# A minibinder against tryptophan 2,3-dioxygenase

The starting design was a 65-residue helical minibinder, set against tryptophan 2,3-dioxygenase from a Marinimicrobia bacterium. Every structure and binding verdict here came from computation, not measurement.

Target sequence: MKYDEYLNLNTLLSLQKPHTDEPTELMFIVAHQSSELWFKVLIGELNNYGYAVNLKRIIRIFNHLNSLWDIVTTMSYEDYENFRDTLGTASGKQSEQYMEMERLLKDLRRKLGWKWSERCIEKQELLDVENAFKKWQFSHMKAVERIIGNRPGTGGTSGVDYLKRAVDKPLWD

Starting binder: MEEMLESLREYGLTEEQVEQVDEAMRKYSGGQIYYGVVDYFIENKDNFDDDLIADILYDLLWYFF

Backbone model:
């Protein structure tokens, strides 16, 4: 079996279908398609039984997903505007894999049988998973803000304060 | 941006409230219409729980990516 057969590369590389000639549209598609592939991996890991759940791998995947926001923020608002209207109602909110992954993540503490024993080290790894996920959420929020621009004016509590409130909620308890 | 407005209905806003958000969004153009939603909730924060506002504003970010 050759490399391209194993990865089904001809099919994989045919799936990016930009609507426009805007060069950053391909990057935008790849950022989302790669995130969906990593959500698929995360769902598989989170569905492992008990101690077979690889917390270290989950943390590293979220760290990788977090770094993709840095790539997306290289897009200017003008670049984004050149293709956004062609997408209609499409949005990241429609990702069924993200919703399933988040659901499994919120159930993770119950599944692992979180303990208040002298072995609090196991709890530390779960906190590291939570931190990695929350950093990813926060970086998403900052990426959108960078692309659409800062909120004009300053009349009171900013939308950033509410967004921090949403992200600061514990996954567990 | 009917998807944003429909999300507000799903969160339980009345049609009058949704219309007021729509009006606030129209003060902006492009992606900055999101800040119209922010303006509405800041100006009307006494009508809503702070956790609900936080959830709505975070969910609506997903409209962009």
């Amino acid at each position: 079996m050759k490399y391209d057969e194993y990865l089904n590369l001809n099919t994989l590389l045919s799936l990016q279908k930009p609507h426009t000639d805007e060069p950053t549209e391909l990057m935008f598609i790849v950022a989302h398609q790669s995130s969906e592939l990593w959500f698929k991996v995360l769902i598989g890991e989170l569905n492992n039984y008990g101690y077979a759940v690889n917390l270290k791998r989950i943390i590293r995947i979220f760290n990788h997903l977090n770094s993709l926001w840095d790539i997306v923020t290289t897009m200017s608002y003008e670049d984004y505007e050149n293709f956004r209207d062609t997408l209609g109602t499409a949005s990241g909110k429609q990702s069924e894999q993200y919703m399933e992954m988040e659901r499994l993540l919120k159930d993770l503490r119950r599944k692992l049988g979180w303990k208040w024993s002298e072995r609090c080290i196991e709890k530390q790894e779960l906190l590291d998973v939570e931190n990695a996920f929350k950093k990813w959420q926060f970086s998403h929020m900052k990426a959108v803000e960078r692309i659409i621009g800062n909120r004009p004016g300053t009349g009171g509590t900013s939308g950033v304060d509410y967004l921090k409130r949403a992200v600061d909620k514990p996954l567990w308890d | 941006m009917e998807e944003m407005l429909e999300s507000l209905r799903e969160y339980g806003l009345t049609e009058e409230q949704v219309e007021q958000v729509d009006e606030a969004m129209r003060k902006y153009s492009g992606g900055q219409i999101y800040y119209g939603v922010v303006d509405y909730f800041i100006e009307n924060k006494d009508n809503f729980d702070d956790d609900l506002i936080a959830d709505i504003l975070y969910d609506l970010l997903w409209y962009f990516f």

The binder's fourth helix lay along the target, with A54, L57, Y58 and L61 against a surface running from target M141 to V167. Near the binder's C-terminus, W62 reached target K93, Y98 and H140, and F65 sat in a pocket that included target F28, W69 and V72. The binder's third helix covered target I148 and the following loop.

Each mutant was compared with the parent, meaning the best design up to that point.

## G31→E, Y35→F and F64→Y

Binder G31, in a loop, made a backbone hydrogen bond to target Y77. Y35, in helix 3, covered target I148 to P152, and F64, in helix 4, touched target Y80, V144 and I148. With these mutations, the binder was expected to bind about as tightly, so the parent stayed.

E31 gained contact with target Y77 and Y80 but approached the like-charged D85. F35 lost tyrosine's hydrogen bond to target G149. Gains and losses may have cancelled.

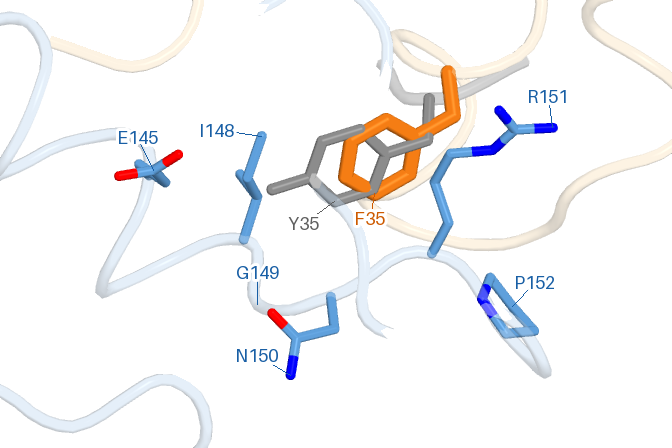
Y35→F beside target E145 and I148 to P152, with the old side chain gray, the new one orange and target residues blue. The close-ups each come from a single predicted structure, whose polar contacts are dashed; the text goes by what most predictions agree on, which may be fewer bonds.

## S7→E and Y63→S

Binder S7, in helix 1, only grazed target K93, while Y63, in helix 4, leaned on and hydrogen-bonded to target R84. With this pair included, the binder was predicted to outbind the parent by far, and it became the new parent.

E7 formed a salt bridge with target K93, and S63 kept only the backbone bond to R84. Binder D59 also gained a bond to K93. Charge pairing or a better seat for helix 4 could explain the gain, but neither mutation was tested alone.

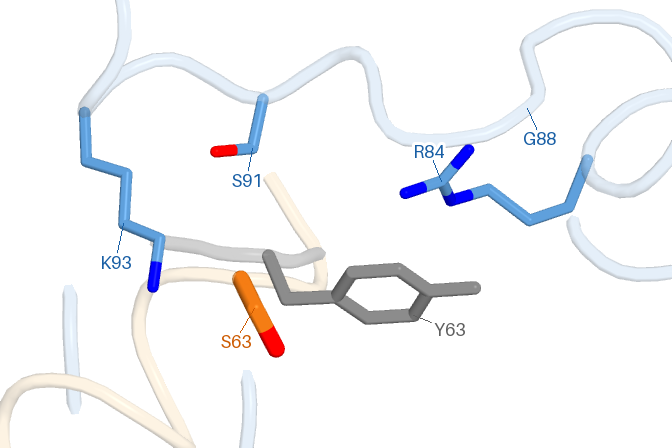
Y63→S near target R84, S91 and K93.

## W62→F and F65→Y

Binder W62 touched target G92, K93, Y98, H140 and M141, and F65 filled the pocket around target W69. Predicted affinity worsened sharply.

F62 reached only target H140 and V144, while Y65 lost V72, A143 and I147. The smaller ring probably left a gap, and a hydroxyl is costly to bury among nonpolar side chains.

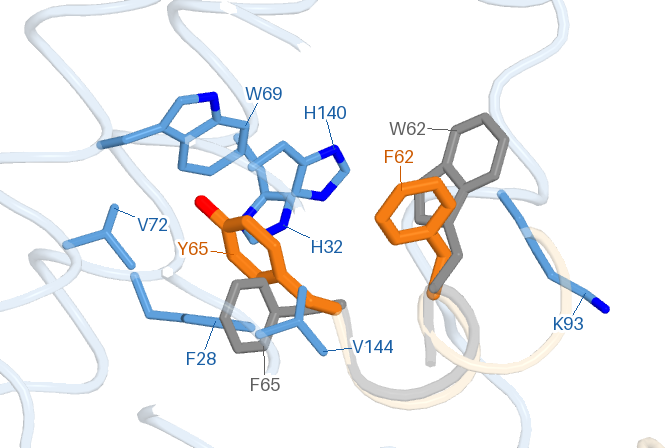
F65→Y and W62→F among target F28, W69, V72, K93 and H140.

## G31→E, Y35→F and F64→Y, with E7 and S63

In this parent, binder G31 still bonded to target Y77, Y35 lay over I148, N150 and R151, and F64 touched Y80, V144 and I148. The mutant outperformed the parent in the prediction and replaced it.

E31 now kept the backbone bond and rested against target Y77, Y80 and R84, while F35 reached E145 and G156. The same mutations had been neutral earlier, so their value depended on the background, perhaps because S63 left room near target R84.

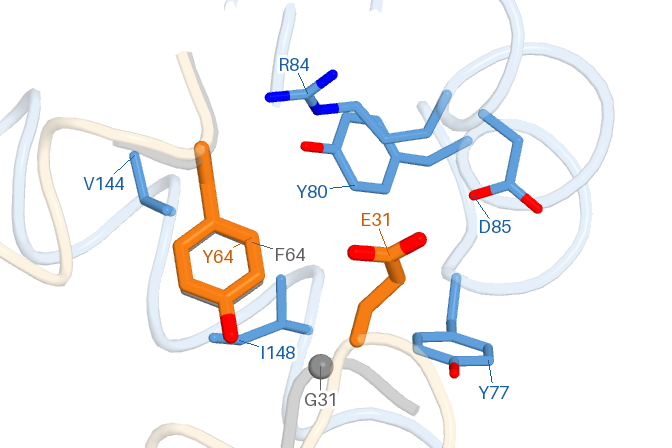
F64→Y and G31→E near target Y77, Y80, R84 and I148.

## G30→Y, E31→R and Y34→F

Binder G30 brushed target Y77, E31 lay along Y77, Y80 and R84, and Y34, in helix 3, touched I148. With these mutations, the binder was expected to bind far less tightly.

Y30 met target R84, but R31 turned toward the backbone of I147 and I148, and F34 added L163. Binder F35 lost target E145 and G149, suggesting that the altered loop displaced helix 3.

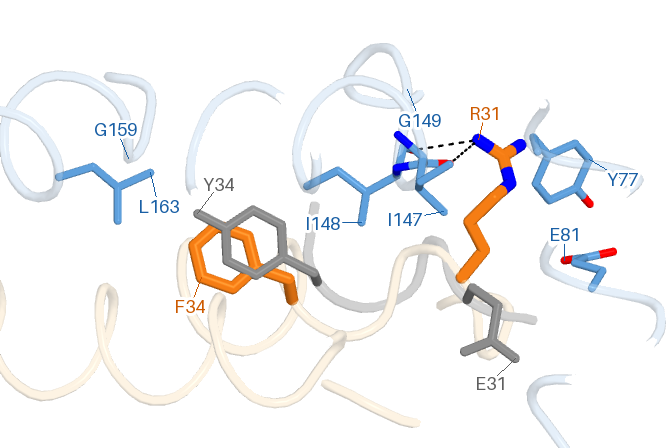
E31→R and Y34→F near target Y77, I147, I148 and L163.

## A24→S and Y28→F

Binder A24, in helix 2, had no lasting target contact, and loop residue Y28 touched target G156. The mutant was predicted to track the parent closely and was not kept.

S24 stayed clear of the target, and the new phenylalanine still touched G156. The tyrosine hydroxyl apparently contributed little.

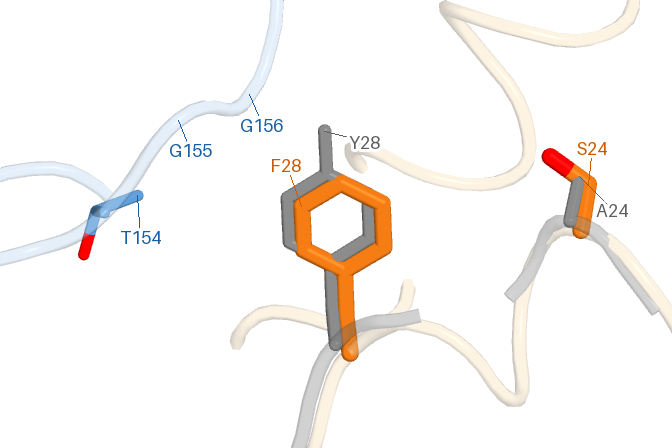
Y28→F and A24→S with target T154, G155 and G156.

## F35→D and L61→M

Binder F35 covered target E145, I148, G149 and G156, while L61, in helix 4, sat against M141, V144, E145 and L163. Computed affinity fell steeply.

D35 moved to target T154 and G155, whereas M61 kept most of leucine's contacts. Replacing a ring over target I148 with a short charged group was the likelier cause.

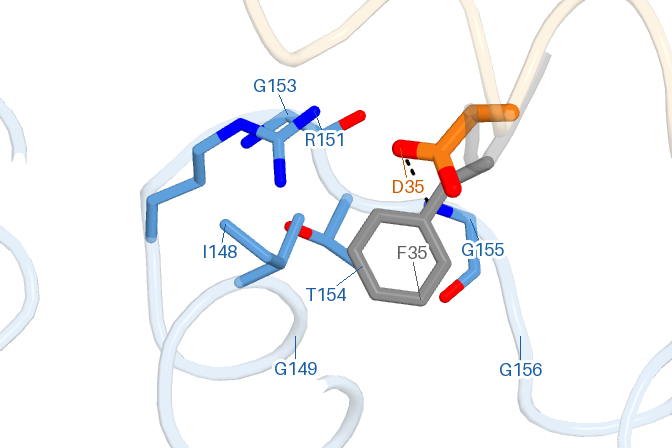
F35→D beside target I148, G149, T154 and G155.

## Q32→Y and F65→I

Binder Q32, in helix 3, hydrogen-bonded to target T154 and the backbone of I148, and F65 occupied its pocket. The modelled mutant badly underperformed the parent.

Y32 touched only target G149, and I65 no longer reached W69, V72, H140 or I147. Lost hydrogen bonds and an underfilled pocket could both have hurt.

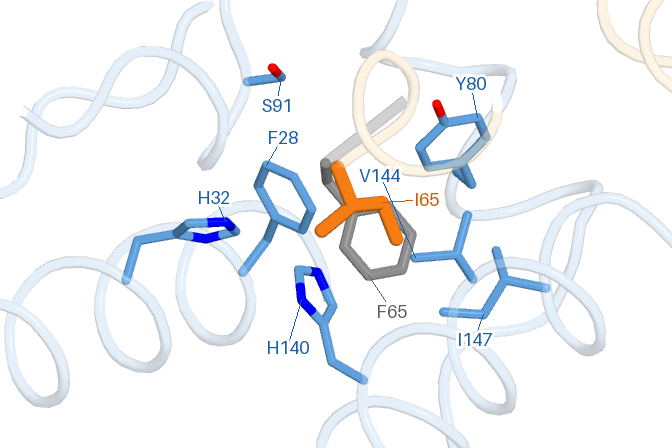
F65→I among target F28, H32, Y80, V144 and I147.

## Y34→W, L57→V and L61→F

Binder Y34 touched target I148, L57 touched Y162, and L61 lay between M141 and L163. With these mutations, much weaker binding was expected.

W34 made no lasting contact, V57 added target L163, and F61 lost M141. The larger rings may have fitted poorly, although all three residues remained hydrophobic.

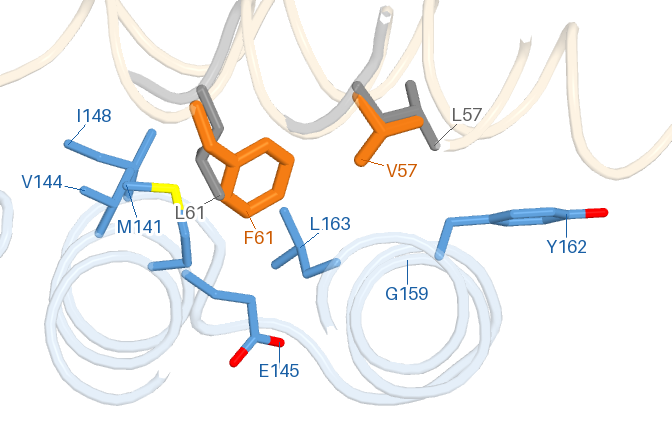
L61→F and L57→V near target M141, V144, Y162 and L163.

## D51→E, A54→S and F65→L

Binder D51, in helix 4, paired with target R165, A54 nestled against Y162, R165 and A166, and F65 filled its pocket. Carrying these mutations, the binder was predicted to trail the parent by a wide margin.

E51 switched to target K169, and S54 added a bond to the Y162 backbone. L65 kept much of the pocket but no longer lay against target H32 or Y80. Leucine may be a poor stand-in for a flat ring, though these modest changes did not clearly explain so large a drop.

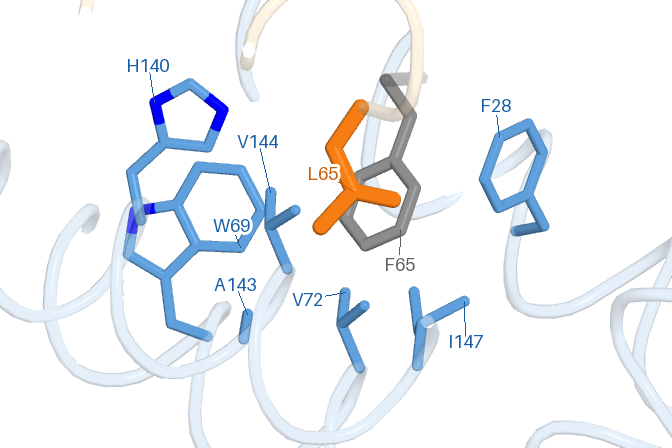
F65→L among target F28, W69, V72, H140 and I147.

## L61→R, Y64→T and F65→L

Binder L61, Y64 and F65 all touched target V144, with Y64 also covering I148 and F65 reaching W69. Predicted affinity dropped markedly.

R61 bonded to the backbone of target G149, but T64 lost V144 and I148, and L65 lost W69 and V72. Shrinking both rings while adding a charge probably broke up the nonpolar cluster.

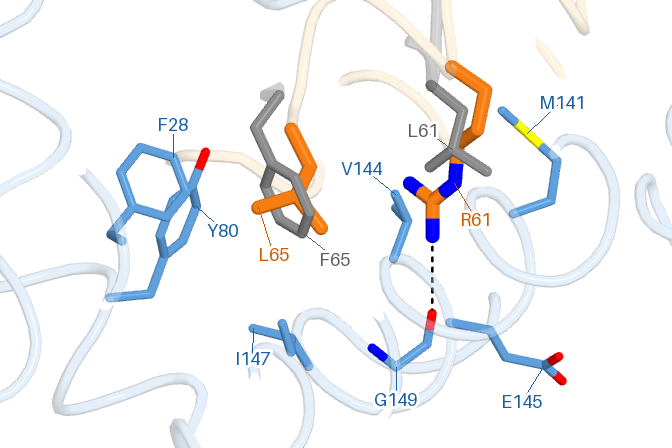
F65→L and L61→R near target F28, Y80, M141, V144 and G149.

## K45→I, Y64→G and F65→Y

Binder K45, in helix 3, skimmed target Y162, Y64 covered V144 and I148, and F65 sat in the pocket. The mutant performed far below the parent in the prediction.

It had no reliable placement on the target, so its contacts could not be read. Glycine removes a side chain and tends to fray helices, which may have compounded a poorly suited hydroxyl at binder position 65.

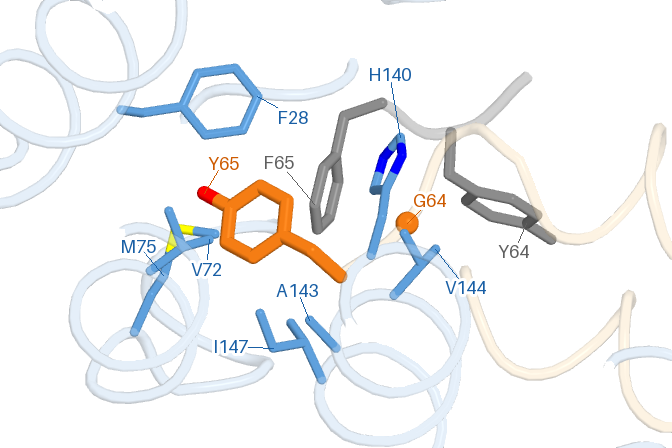
F65→Y and Y64→G, laid onto the parent's pose, near target F28, V72, H140 and V144.

## E31→K and D50→E

Binder E31 lay against target R84 and near D85, and D50, in helix 4, touched Y162 and R165. With this pair, the binder was expected to bind less tightly.

Yet K31 formed salt bridges with target E81 and D85, and E50 formed one with R165. The contacts did not explain the loss. Exposed salt bridges often add little, because water competes for both partners.

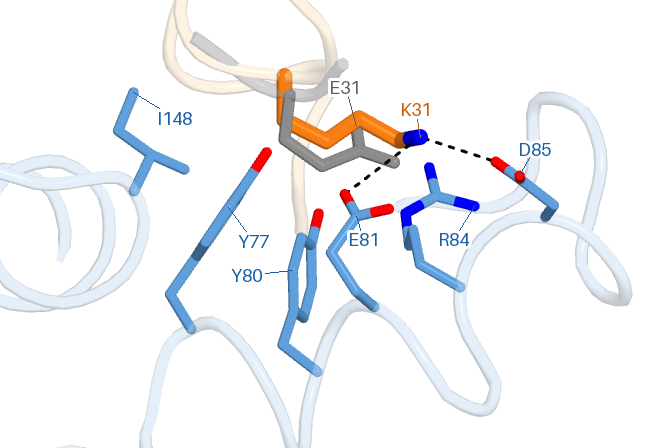
E31→K near target Y77, E81, R84 and D85.

## L57→F, D59→K and W62→S

Binder L57 touched target Y162, D59 paired with K93, and W62 spanned K93, Y98, H140 and M141. The mutant was predicted to fall well short of the parent.

F57 added target G159, but S62 hardly reached the target. Both K59 and binder E7 lost their salt bridges to target K93. Removing the large ring and reversing a charge were each plausible causes.

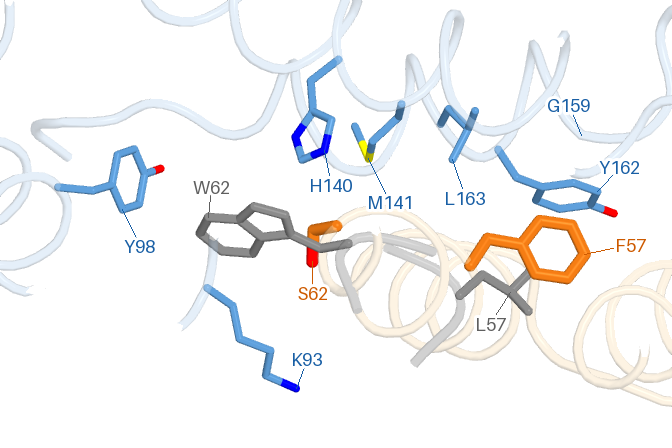
W62→S and L57→F near target K93, Y98, H140 and Y162.

## E31→A and L61→R

Binder E31 rested on target Y77, Y80 and R84, and L61 on M141, V144, E145 and L163. Modelled affinity declined greatly.

A31 lost target Y80 and R84. R61 gained a salt bridge with target E145, while binder F35 lost touch with that residue. The new pairing may not have repaid the cost of placing a charge in a largely nonpolar site.

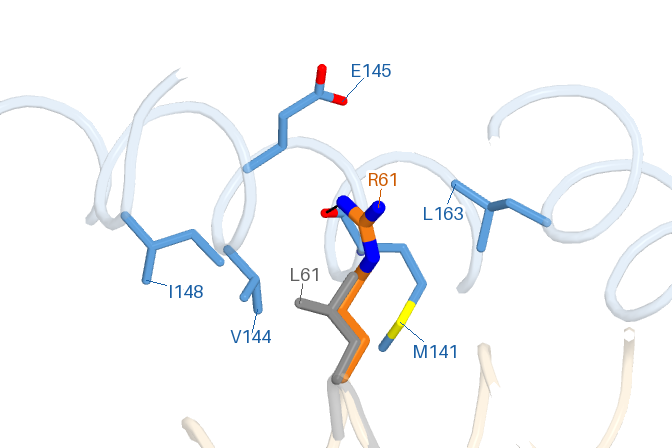
L61→R among target M141, V144, E145 and L163.

## F35→S and Y64→F

Binder F35 covered target I148 and its neighbours, and Y64 touched V144 and I148. In the prediction, the mutant did far worse than the parent.

F64 kept the same contacts as tyrosine, whereas S35 exchanged its packing for hydrogen bonds to target N150 and R151. As with F35→D, losing the ring was the likelier cause.

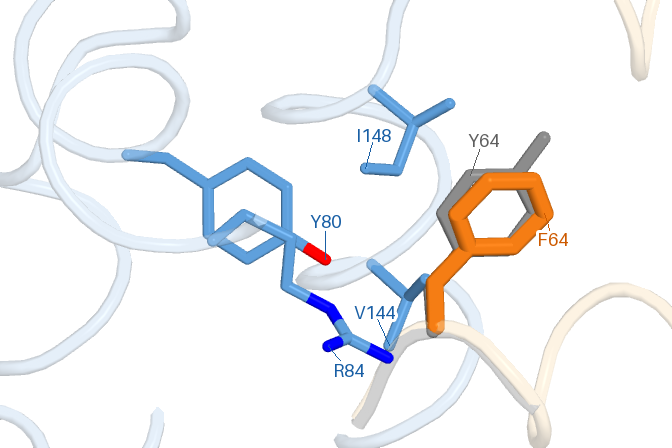
Y64→F beside target Y80, R84, V144 and I148.

## Y28→N and F65→M

Binder Y28 touched target G156, and F65 reached deep into its pocket. With these mutations, the binder was expected to bind less tightly.

N28 lost steady contact, and M65 lost target W69, V72 and H140. Flexible methionine probably filled the pocket only partly, although the drop was milder than in the other mutants altering binder F65.

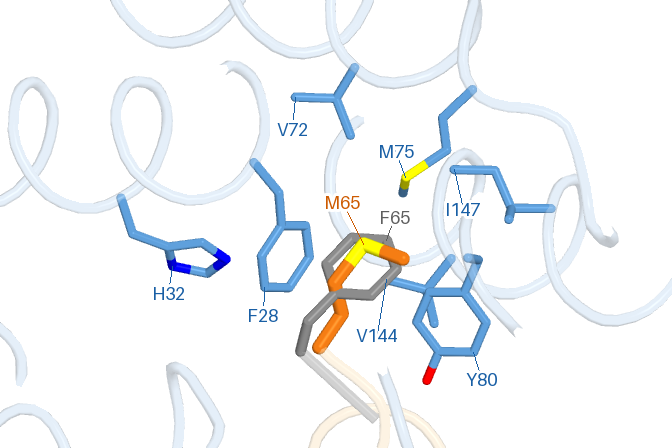
F65→M among target F28, H32, V72, Y80 and I147.

## The final design

The best design carried S7→E, G31→E, Y35→F, Y63→S and F64→Y. It was predicted to bind far better than the start, with a confidently modelled interface.

Final binder: MEEMLEELREYGLTEEQVEQVDEAMRKYSGEQIYFGVVDYFIENKDNFDDDLIADILYDLLWSYF

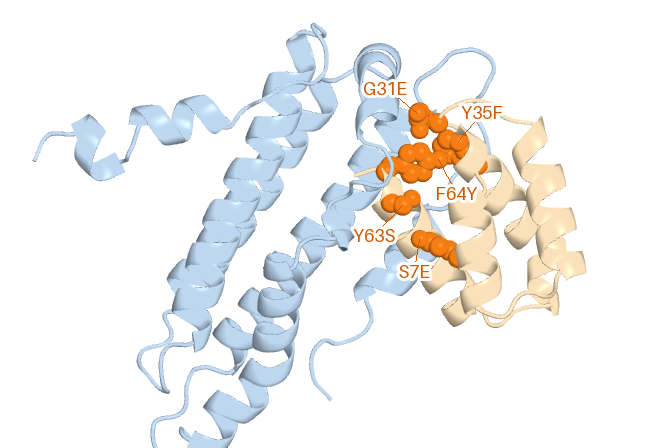
The whole final complex, with the target pale blue, the binder pale orange and side chains that differ from the start as orange spheres.

## What the predictions favor

Mutations always came in groups, so preferences at single positions remain inferences. The most consistent was phenylalanine at binder position 65, in the pocket of target F28, W69, V72 and I147. Every mutant placing tyrosine, isoleucine, leucine or methionine there lost ground.

Around it, the predictions favored binder W62 against target Y98 and H140, L61 against M141 and V144, and phenylalanine or tyrosine at binder positions 35 and 64, over target I148. Binder A54, L57 and Y58 extended this nonpolar surface across target Y162 to V167.

At the edges, they favored acidic E7 and D59 near target K93, and a small S63 with E31 near target R84. They argued against shrinking the central rings, putting arginine at binder position 61, or giving up nonpolar packing for extra hydrogen bonds and salt bridges.